# Fitting a minibinder to a surface of rings, loops and charges

A protein surface that mixes aromatic rings, charged side chains and exposed backbone poses an awkward chemical problem. A binder has to cover the greasy parts while compensating the polar groups for the water they lose. Our target, a DUF2958 domain-containing protein, presents such a surface to an 80-residue minibinder. All structures and binding outcomes described here come from computational prediction, and none has been measured.

Target sequence: MELLPKEIASKLPELYSQEGFDDPICSLKYFTPDSAWTWFVIEGEEQEDGDFLFFGKVVSQLCPEGELGYFTLSQLRKIRGPLGLPIERDLHFEAKPLSRCK

Starting binder: QEKLYWKGKVVGYYYTIRDGDKIMIFISVNVKDKSKEEKEELLKILKEMANFIFDDPKGNVYFQGTMTQEEFEELMKKFQ

Backbone model:
């Protein structure tokens, strides 16, 4: 599946646009269908090399309460779970404040 | 999750998910107190067998890989 359709990319808040907010809006959710990793995307921006840089919250067994960080579209596209499944975009995710992302 | 040792010290943590003959591993390592040379060495080891996921402001770097049992054992030999 396409992780970042152009329509969605154009609507994503740019990097640092929510820097002053205590509870920024997450607009996208990515997840591994077979290994329990989740990315809640806060902001993102196309890079000079054509990749896309995200800022968001990442939740997994290694960071169960979640850690903020940067990740790229190309890195997400490389991840495969134990069944060989790629990362998916949650098609039912509605934009919501970070504190409500579960 | 299991402790990951490198050069006699805990450097991070990992866990695995097994499906048949395949092992998926998730690894975090902390590089905050590492020299530039140690950081490059450590990340080179991990990049050979796993893919970078993200890093956080606390100095943790996260990786994911899918491998055979033999590859997993080879990786773990480097972390003692």
């Amino acid at each position: 599946m396409e992780l970042l359709p152009k329509e969605i990319a154009s609507k994503l808040p740019e990097l640092y646009s929510q820097e002053g907010f205590d509870d920024p809006i997450c607009s996208l959710k990515y997840f591994t269908p077979d290994s329990a990793w989740t990315w809640f995307v806060i902001e993102g921006e196309e890079q000079e090399d054509g990749d896309f840089l995200f800022f968001g919250k990442v939740v997994s067994q290694l960071c169960p309460e979640g850690e903020l960080g940067y990740f790229t579209l190309s890195q997400l596209r490389k991840i495969r779970g134990p069944l060989g499944l790629p990362i998916e975009r949650d098609l039912h995710f509605e934009a919501k404040p970070l504190s409500r992302c579960k | 999750q299991e402790k990951l040792y490198w050069k006699g010290k805990v450097v991070g943590y990992y866990y695995t998910i097994r499906d048949g003959d395949k092992i998926m591993i998730f690894i975090s390592v902390n590089v905050k107190d590492k020299s530039k040379e140690e950081k490059e060495e450590l990340l080179k080891i991990l990049k050979e067998m796993a893919n970078f996921i993200f890093d956080d402001p606390k100095g943790n770097v996260y990786f994911q890989g899918t491998m055979t049992q033999e590859e997993f054992e080879e990786l773990m030999k480097k972390f003692q």

Each variant is built on the best design so far and compared with it.

## The proline loop and the glutamate

Swapping Met24 to Thr, in the binder's third strand, is expected to enhance affinity greatly. Methionine lies against Gly81 and Pro82 in a target loop, whereas threonine touches only the proline. The contacts alone do not explain the gain, but a short, beta-branched residue suits a strand and may fit beneath the loop more easily. Thr24 is carried forward.

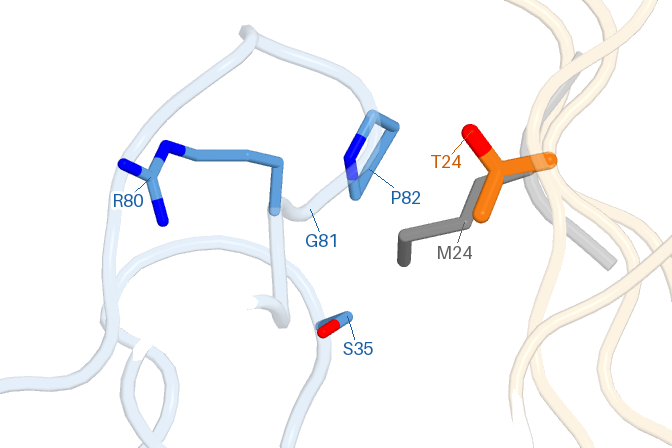
Met24 to Thr, with the old side chain in gray, the new one in orange, and target residues Ser35, Arg80, Gly81 and Pro82 in blue. Only one of the repeated predictions is pictured each time, with dashes for its possible hydrogen bonds; the description keeps to bonds found in a majority of the models.

In the fourth strand, Asp56 to Ser is predicted to stabilize the complex substantially. The aspartate sits near another negative charge, the target's Glu67, and serine replaces that likely repulsion with a hydrogen bond. The binder's Lys58 loses its salt bridge to Glu67, but its Asn60 gains a hydrogen bond there, and its Asp55 pairs backbone to backbone with target Tyr70. Relieving the repulsion may let the strands settle together. Ser56 stays.

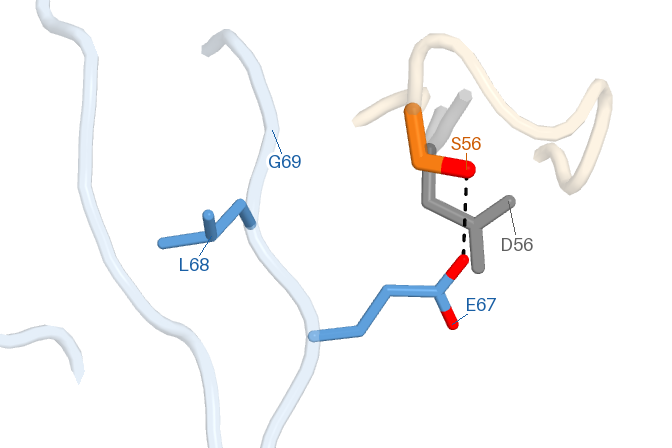
Asp56 to Ser beside the target's Glu67, Leu68 and Gly69.

## Around the target's Trp37 and Leu62

Phe26 to Tyr, in the third strand, is predicted to be deleterious. Phenylalanine rests against the target's Ser35 and Trp37. Tyrosine keeps the tryptophan contact and hydrogen-bonds to the serine, but binder residues Ile53 and Phe54 lose touch with target Trp39 and Trp37, respectively. Accommodating the hydroxyl may cost more in nearby packing than the new bond repays.

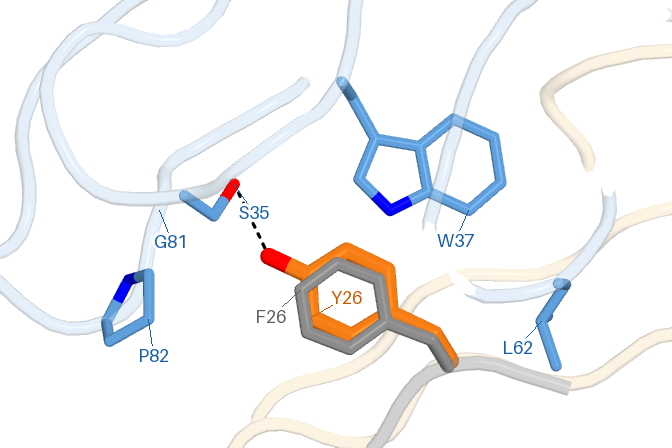
Phe26 to Tyr, with target residues including Ser35, Trp37 and Leu62.

A large drop in affinity is expected from Tyr62 to Ile, in the binder's fifth strand. The tyrosine spans the target's Trp37, Leu62, Cys63 and Glu67, and hydrogen-bonds to the glutamate. Isolevel reach is not available from isoleucine, which touches only Trp37 and Glu67 and has no hydroxyl to offer. The binder's fourth strand also loses packing against the target's tryptophans, suggesting that the ring supports its neighbors too.

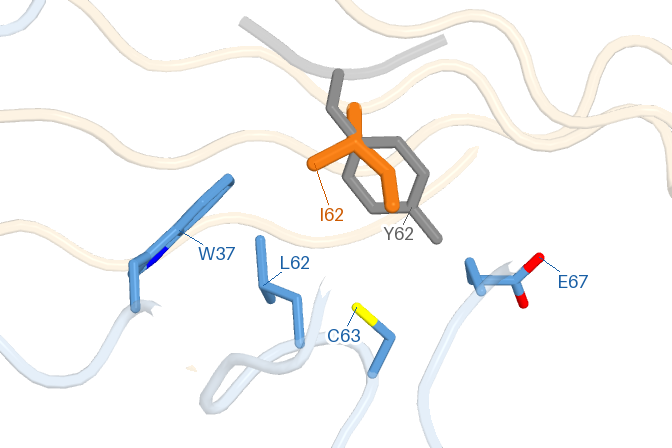
Binder Tyr62 to Ile among the target's Trp37, Leu62, Cys63 and Glu67.

Changing Phe26 to Ala is predicted to destabilize the complex. Alanine touches target Leu62 in place of Ser35 and Trp37, and the hydrogen bonds from binder Tyr15 to target Trp37 and from binder Gln64 to the target's Arg80 backbone disappear. Since both extending and removing the ring fare worse, plain phenylalanine seems well matched to this space, and it remains.

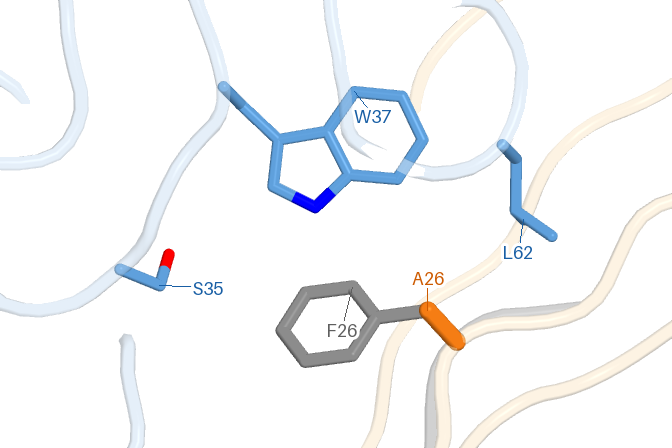
Phe26 to Ala near the target's Ser35, Trp37 and Leu62.

The next variant combines Tyr15 to Gln, Phe52 to Tyr and Asp55 to Gly, and is predicted to be severely damaging. From the second strand, Tyr15 hydrogen-bonds to target Trp37 and leans on Gln61 and Leu62, while glutamine engages only Gln61. In the fourth strand, Tyr52 preserves the contact with target Gln75, and Gly55 the backbone bond to Tyr70. Losing Tyr15 is a plausible cause, but glycine could also loosen the strand, and the effects cannot be separated.

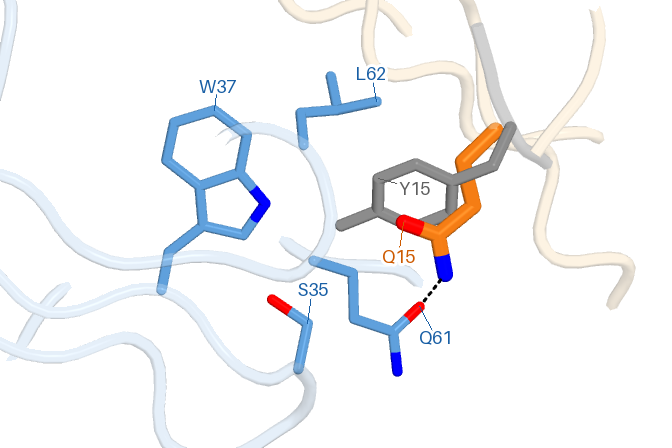
Tyr15 to Gln, with the target's Ser35, Trp37, Gln61 and Leu62.

Together, Gln1 to Leu, Ser28 to Lys and Phe52 to Pro are predicted to be advantageous. At the binder's N-terminus, leucine settles against target Gln61 and Leu62, which glutamine only grazes. In the third strand, lysine reaches farther than serine, lying along Leu62 and hydrogen-bonding to its backbone. Proline largely gives up the contact with target Gln75, while its neighbors engage target Trp39, Ile53 through a backbone hydrogen bond and Phe54 through packing. Better coverage of the Leu62 loop may help, though no single swap can take the credit. All three are kept.

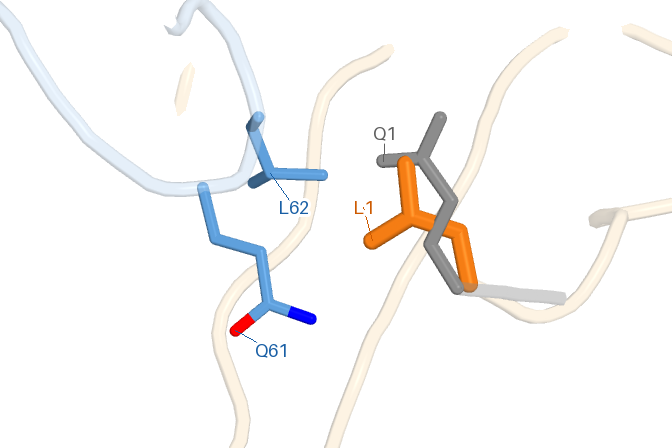
Gln1 to Leu next to the target's Gln61 and Leu62.

## The rim of the interface

Lys22 to Gln, in the third strand, is predicted to be neutral. Either side chain hydrogen-bonds to the backbone of target Pro82, so the positive charge appears unnecessary. The best design so far keeps its lysine.

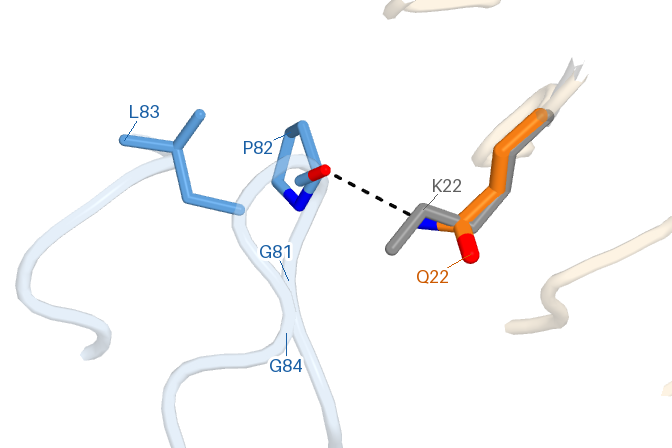
Lys22 to Gln beside the target's Gly81, Pro82, Leu83 and Gly84.

Affinity is expected to change little with Tyr14 to Trp, in the second strand. Both rings merely brush target Leu62, so the larger one probably buries little extra surface. Binder Ile17 picks up a contact with target Ser35, but the swap is not retained.

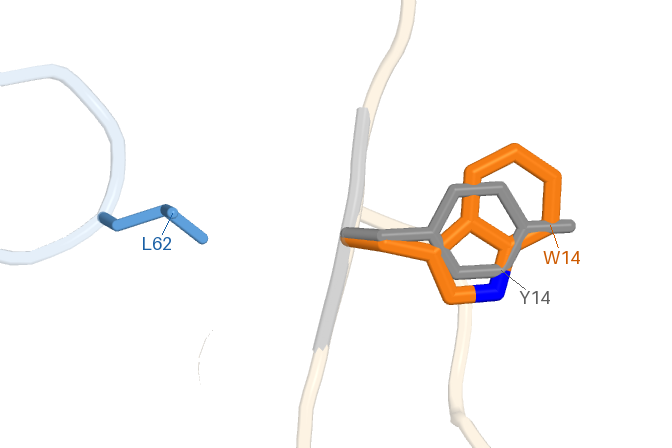
Tyr14 to Trp and the target's Leu62.

Swapping Lys22 to Tyr is predicted to be tolerated, without any gain. The hydrogen bond to the target's Pro82 backbone disappears, and tyrosine finds no lasting contact in its place. That bond seems to contribute little, perhaps because water can satisfy the backbone equally well. Lys22 again stays.

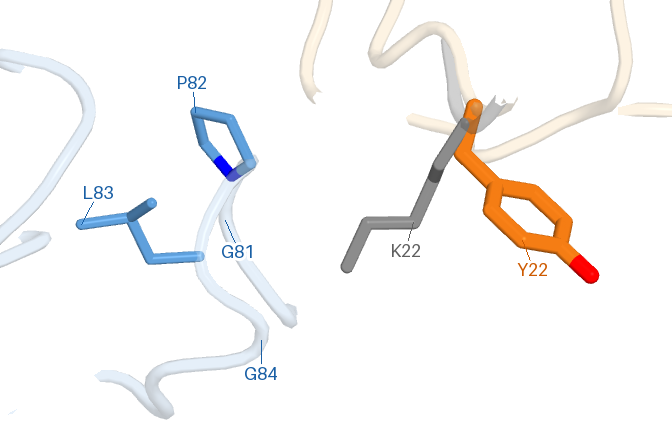
Lys22 to Tyr, with the target's Gly81 through Gly84.

## The face of the target's strands

Phe54 to Trp, in the fourth strand, is predicted to destabilize the complex markedly. Phenylalanine nestles over the target's Gly56 and Gly69, among Trp39, Lys57, Val58, Glu67, Leu68 and Phe71. Glycines have no side chain and so leave room for a ring. Tryptophan keeps most of these contacts, but binder Ile53 parts from target Trp39, and binder Tyr62 from target Leu62. The larger ring may wedge the surfaces apart.

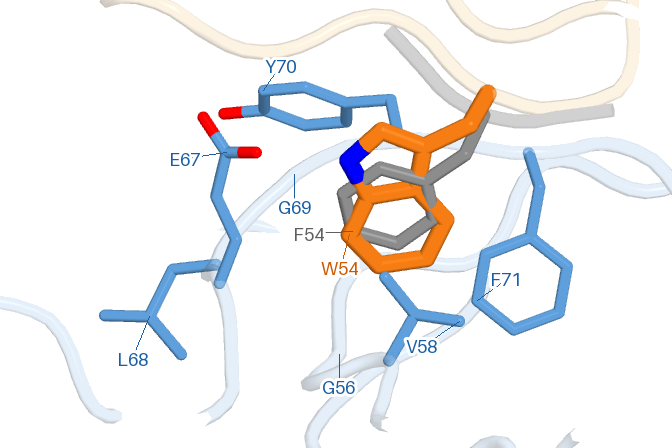
Phe54 to Trp, with target residues including Gly56, Val58, Gly69 and Phe71.

For Phe54 to Leu, the predicted effect is neutral. Leucine covers a smaller patch of the target, made up of Val58, Glu67, Gly69 and Tyr70, and binder Ser56 gains a hydrogen bond to the target's Leu68 backbone. This spot apparently forgives underfilling more readily than overfilling. Phe54 is retained.

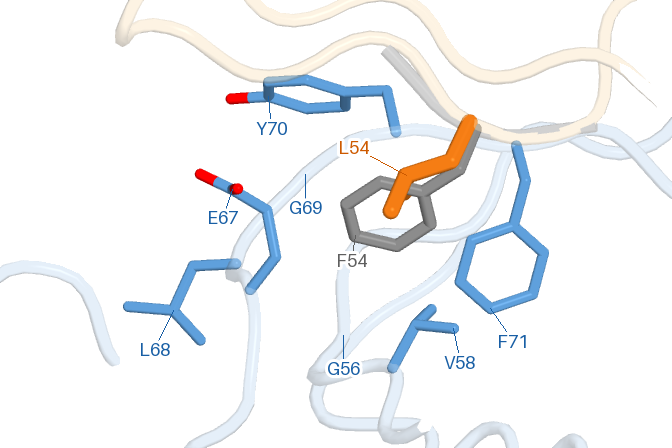
Phe54 to Leu near the target's Val58, Glu67, Gly69 and Tyr70.

A variant carrying Asp19 to Val, Phe54 to His and Thr66 to Ile is expected to leave affinity about the same. Histidine touches target Val58, Gly69 and Phe71 and hydrogen-bonds to the backbone of Glu67 and Gly69. Val19, in the second strand, turns a glancing contact with target Pro82 and Leu83 into packing, as Ile66 in the fifth does with Arg80. Gains and losses may cancel, or each may be small. None of these swaps is adopted.

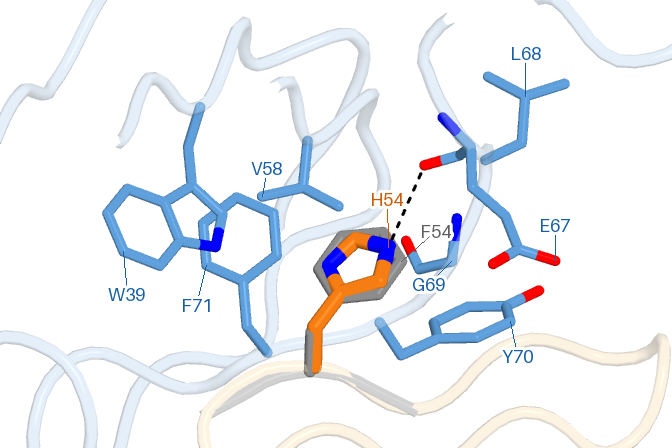
Phe54 to His amid target residues including Val58, Glu67, Gly69 and Phe71.

## The tryptophans and their flanking loops

Trimming Ile17 to Ala, in the second strand, is predicted to be neutral. Alanine still reaches target Pro82, so the extra bulk seems dispensable. Binder Ile53 loses its hold on target Trp39 while binder Gln64 gains contact with target Ile79, with no evident net effect. Ile17 stays.

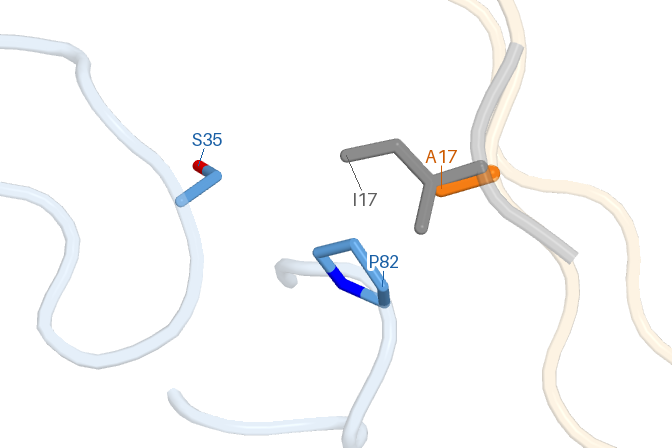
Ile17 to Ala, with the target's Ser35 and Pro82.

Ile53 to Phe, in the fourth strand, is predicted to be tolerated but no better. Both side chains lie against the target's Trp37, Trp39 and Ile79, although the backbone hydrogen bond to Trp39 is lost. This hydrophobic patch appears to accept either a branched or an aromatic partner, and isoleucine remains.

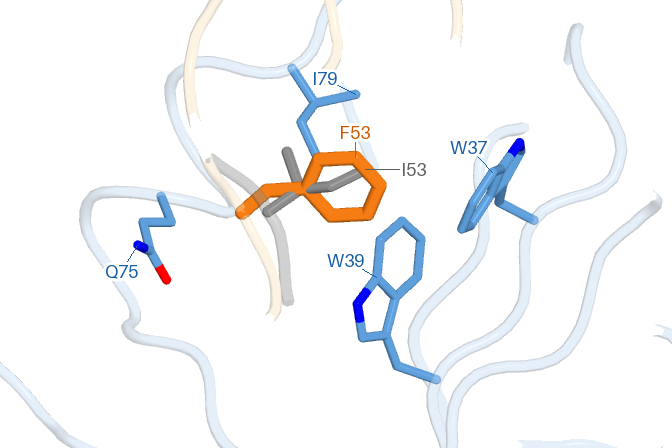
Ile53 to Phe beside the target's Trp37, Trp39, Gln75 and Ile79.

Combining Tyr15 to Ser, Thr24 to Gln and Asn51 to Glu is expected to reduce affinity sharply. Ser15 hydrogen-bonds to target Gln61 but abandons Trp37 and Leu62. Gln24 bonds to the target's Arg80 backbone and, like the original methionine, covers Gly81 as well as Pro82. In the fourth strand, Glu51 forms a salt bridge with target Lys78, which asparagine scarcely reaches. These polar gains may fail to offset a lost ring at position 15 or a longer side chain at 24, though the variant isolates neither. It is set aside.

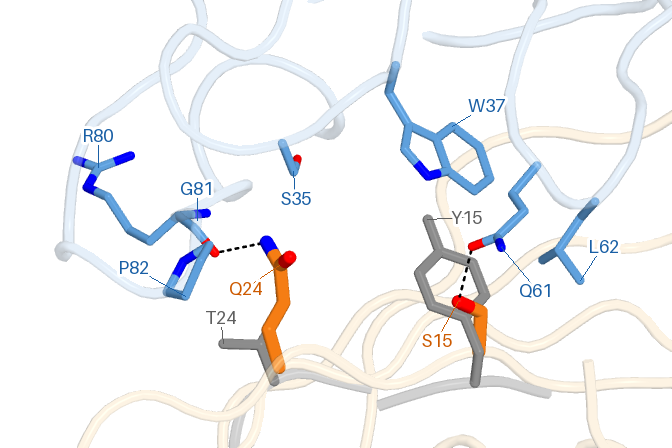
Thr24 to Gln and Tyr15 to Ser, with target residues including Trp37, Gln61, Leu62, Arg80 and Pro82.

## The whole interface

The best design overall carries Leu1, Thr24, Lys28, Pro52 and Ser56, and is predicted to form a far more stable complex than the starting binder.

Its sequence: LEKLYWKGKVVGYYYTIRDGDKITIFIKVNVKDKSKEEKEELLKILKEMANPIFDSPKGNVYFQGTMTQEEFEELMKKFQ

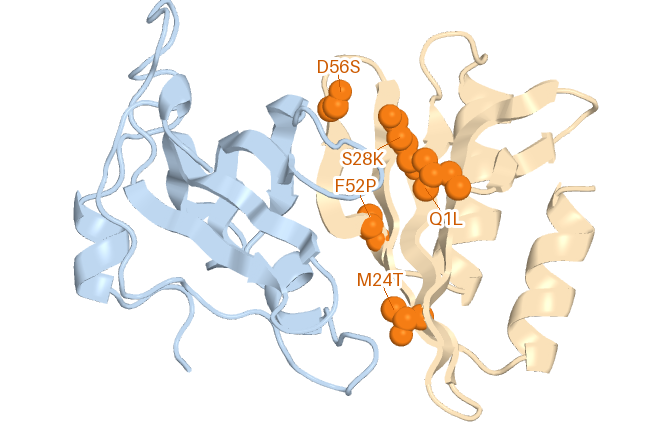
The final complex, with the target in pale blue, the binder in pale orange, and side chains that differ from the start as orange spheres.

The predictions favor an aromatic cluster around the target's Trp37 and Leu62, built from binder Phe26, Tyr62 and probably Tyr15, which is replaced only in combined variants. Beside it, binder position 53 takes isoleucine or phenylalanine, and position 54 phenylalanine or leucine. Compact threonine is preferred at 24, against the proline loop, and small, uncharged serine at 56, where it can hydrogen-bond to target Glu67. The binder's Leu1, Lys28 and Pro52 are favored as a group, while positions 14, 17 and 22 allow some freedom.

The same predictions argue against a negative charge at binder position 56, tryptophan at 54, a long side chain at 24, an added hydroxyl at 26, and removing rings from the aromatic cluster, even when new hydrogen bonds appear in exchange.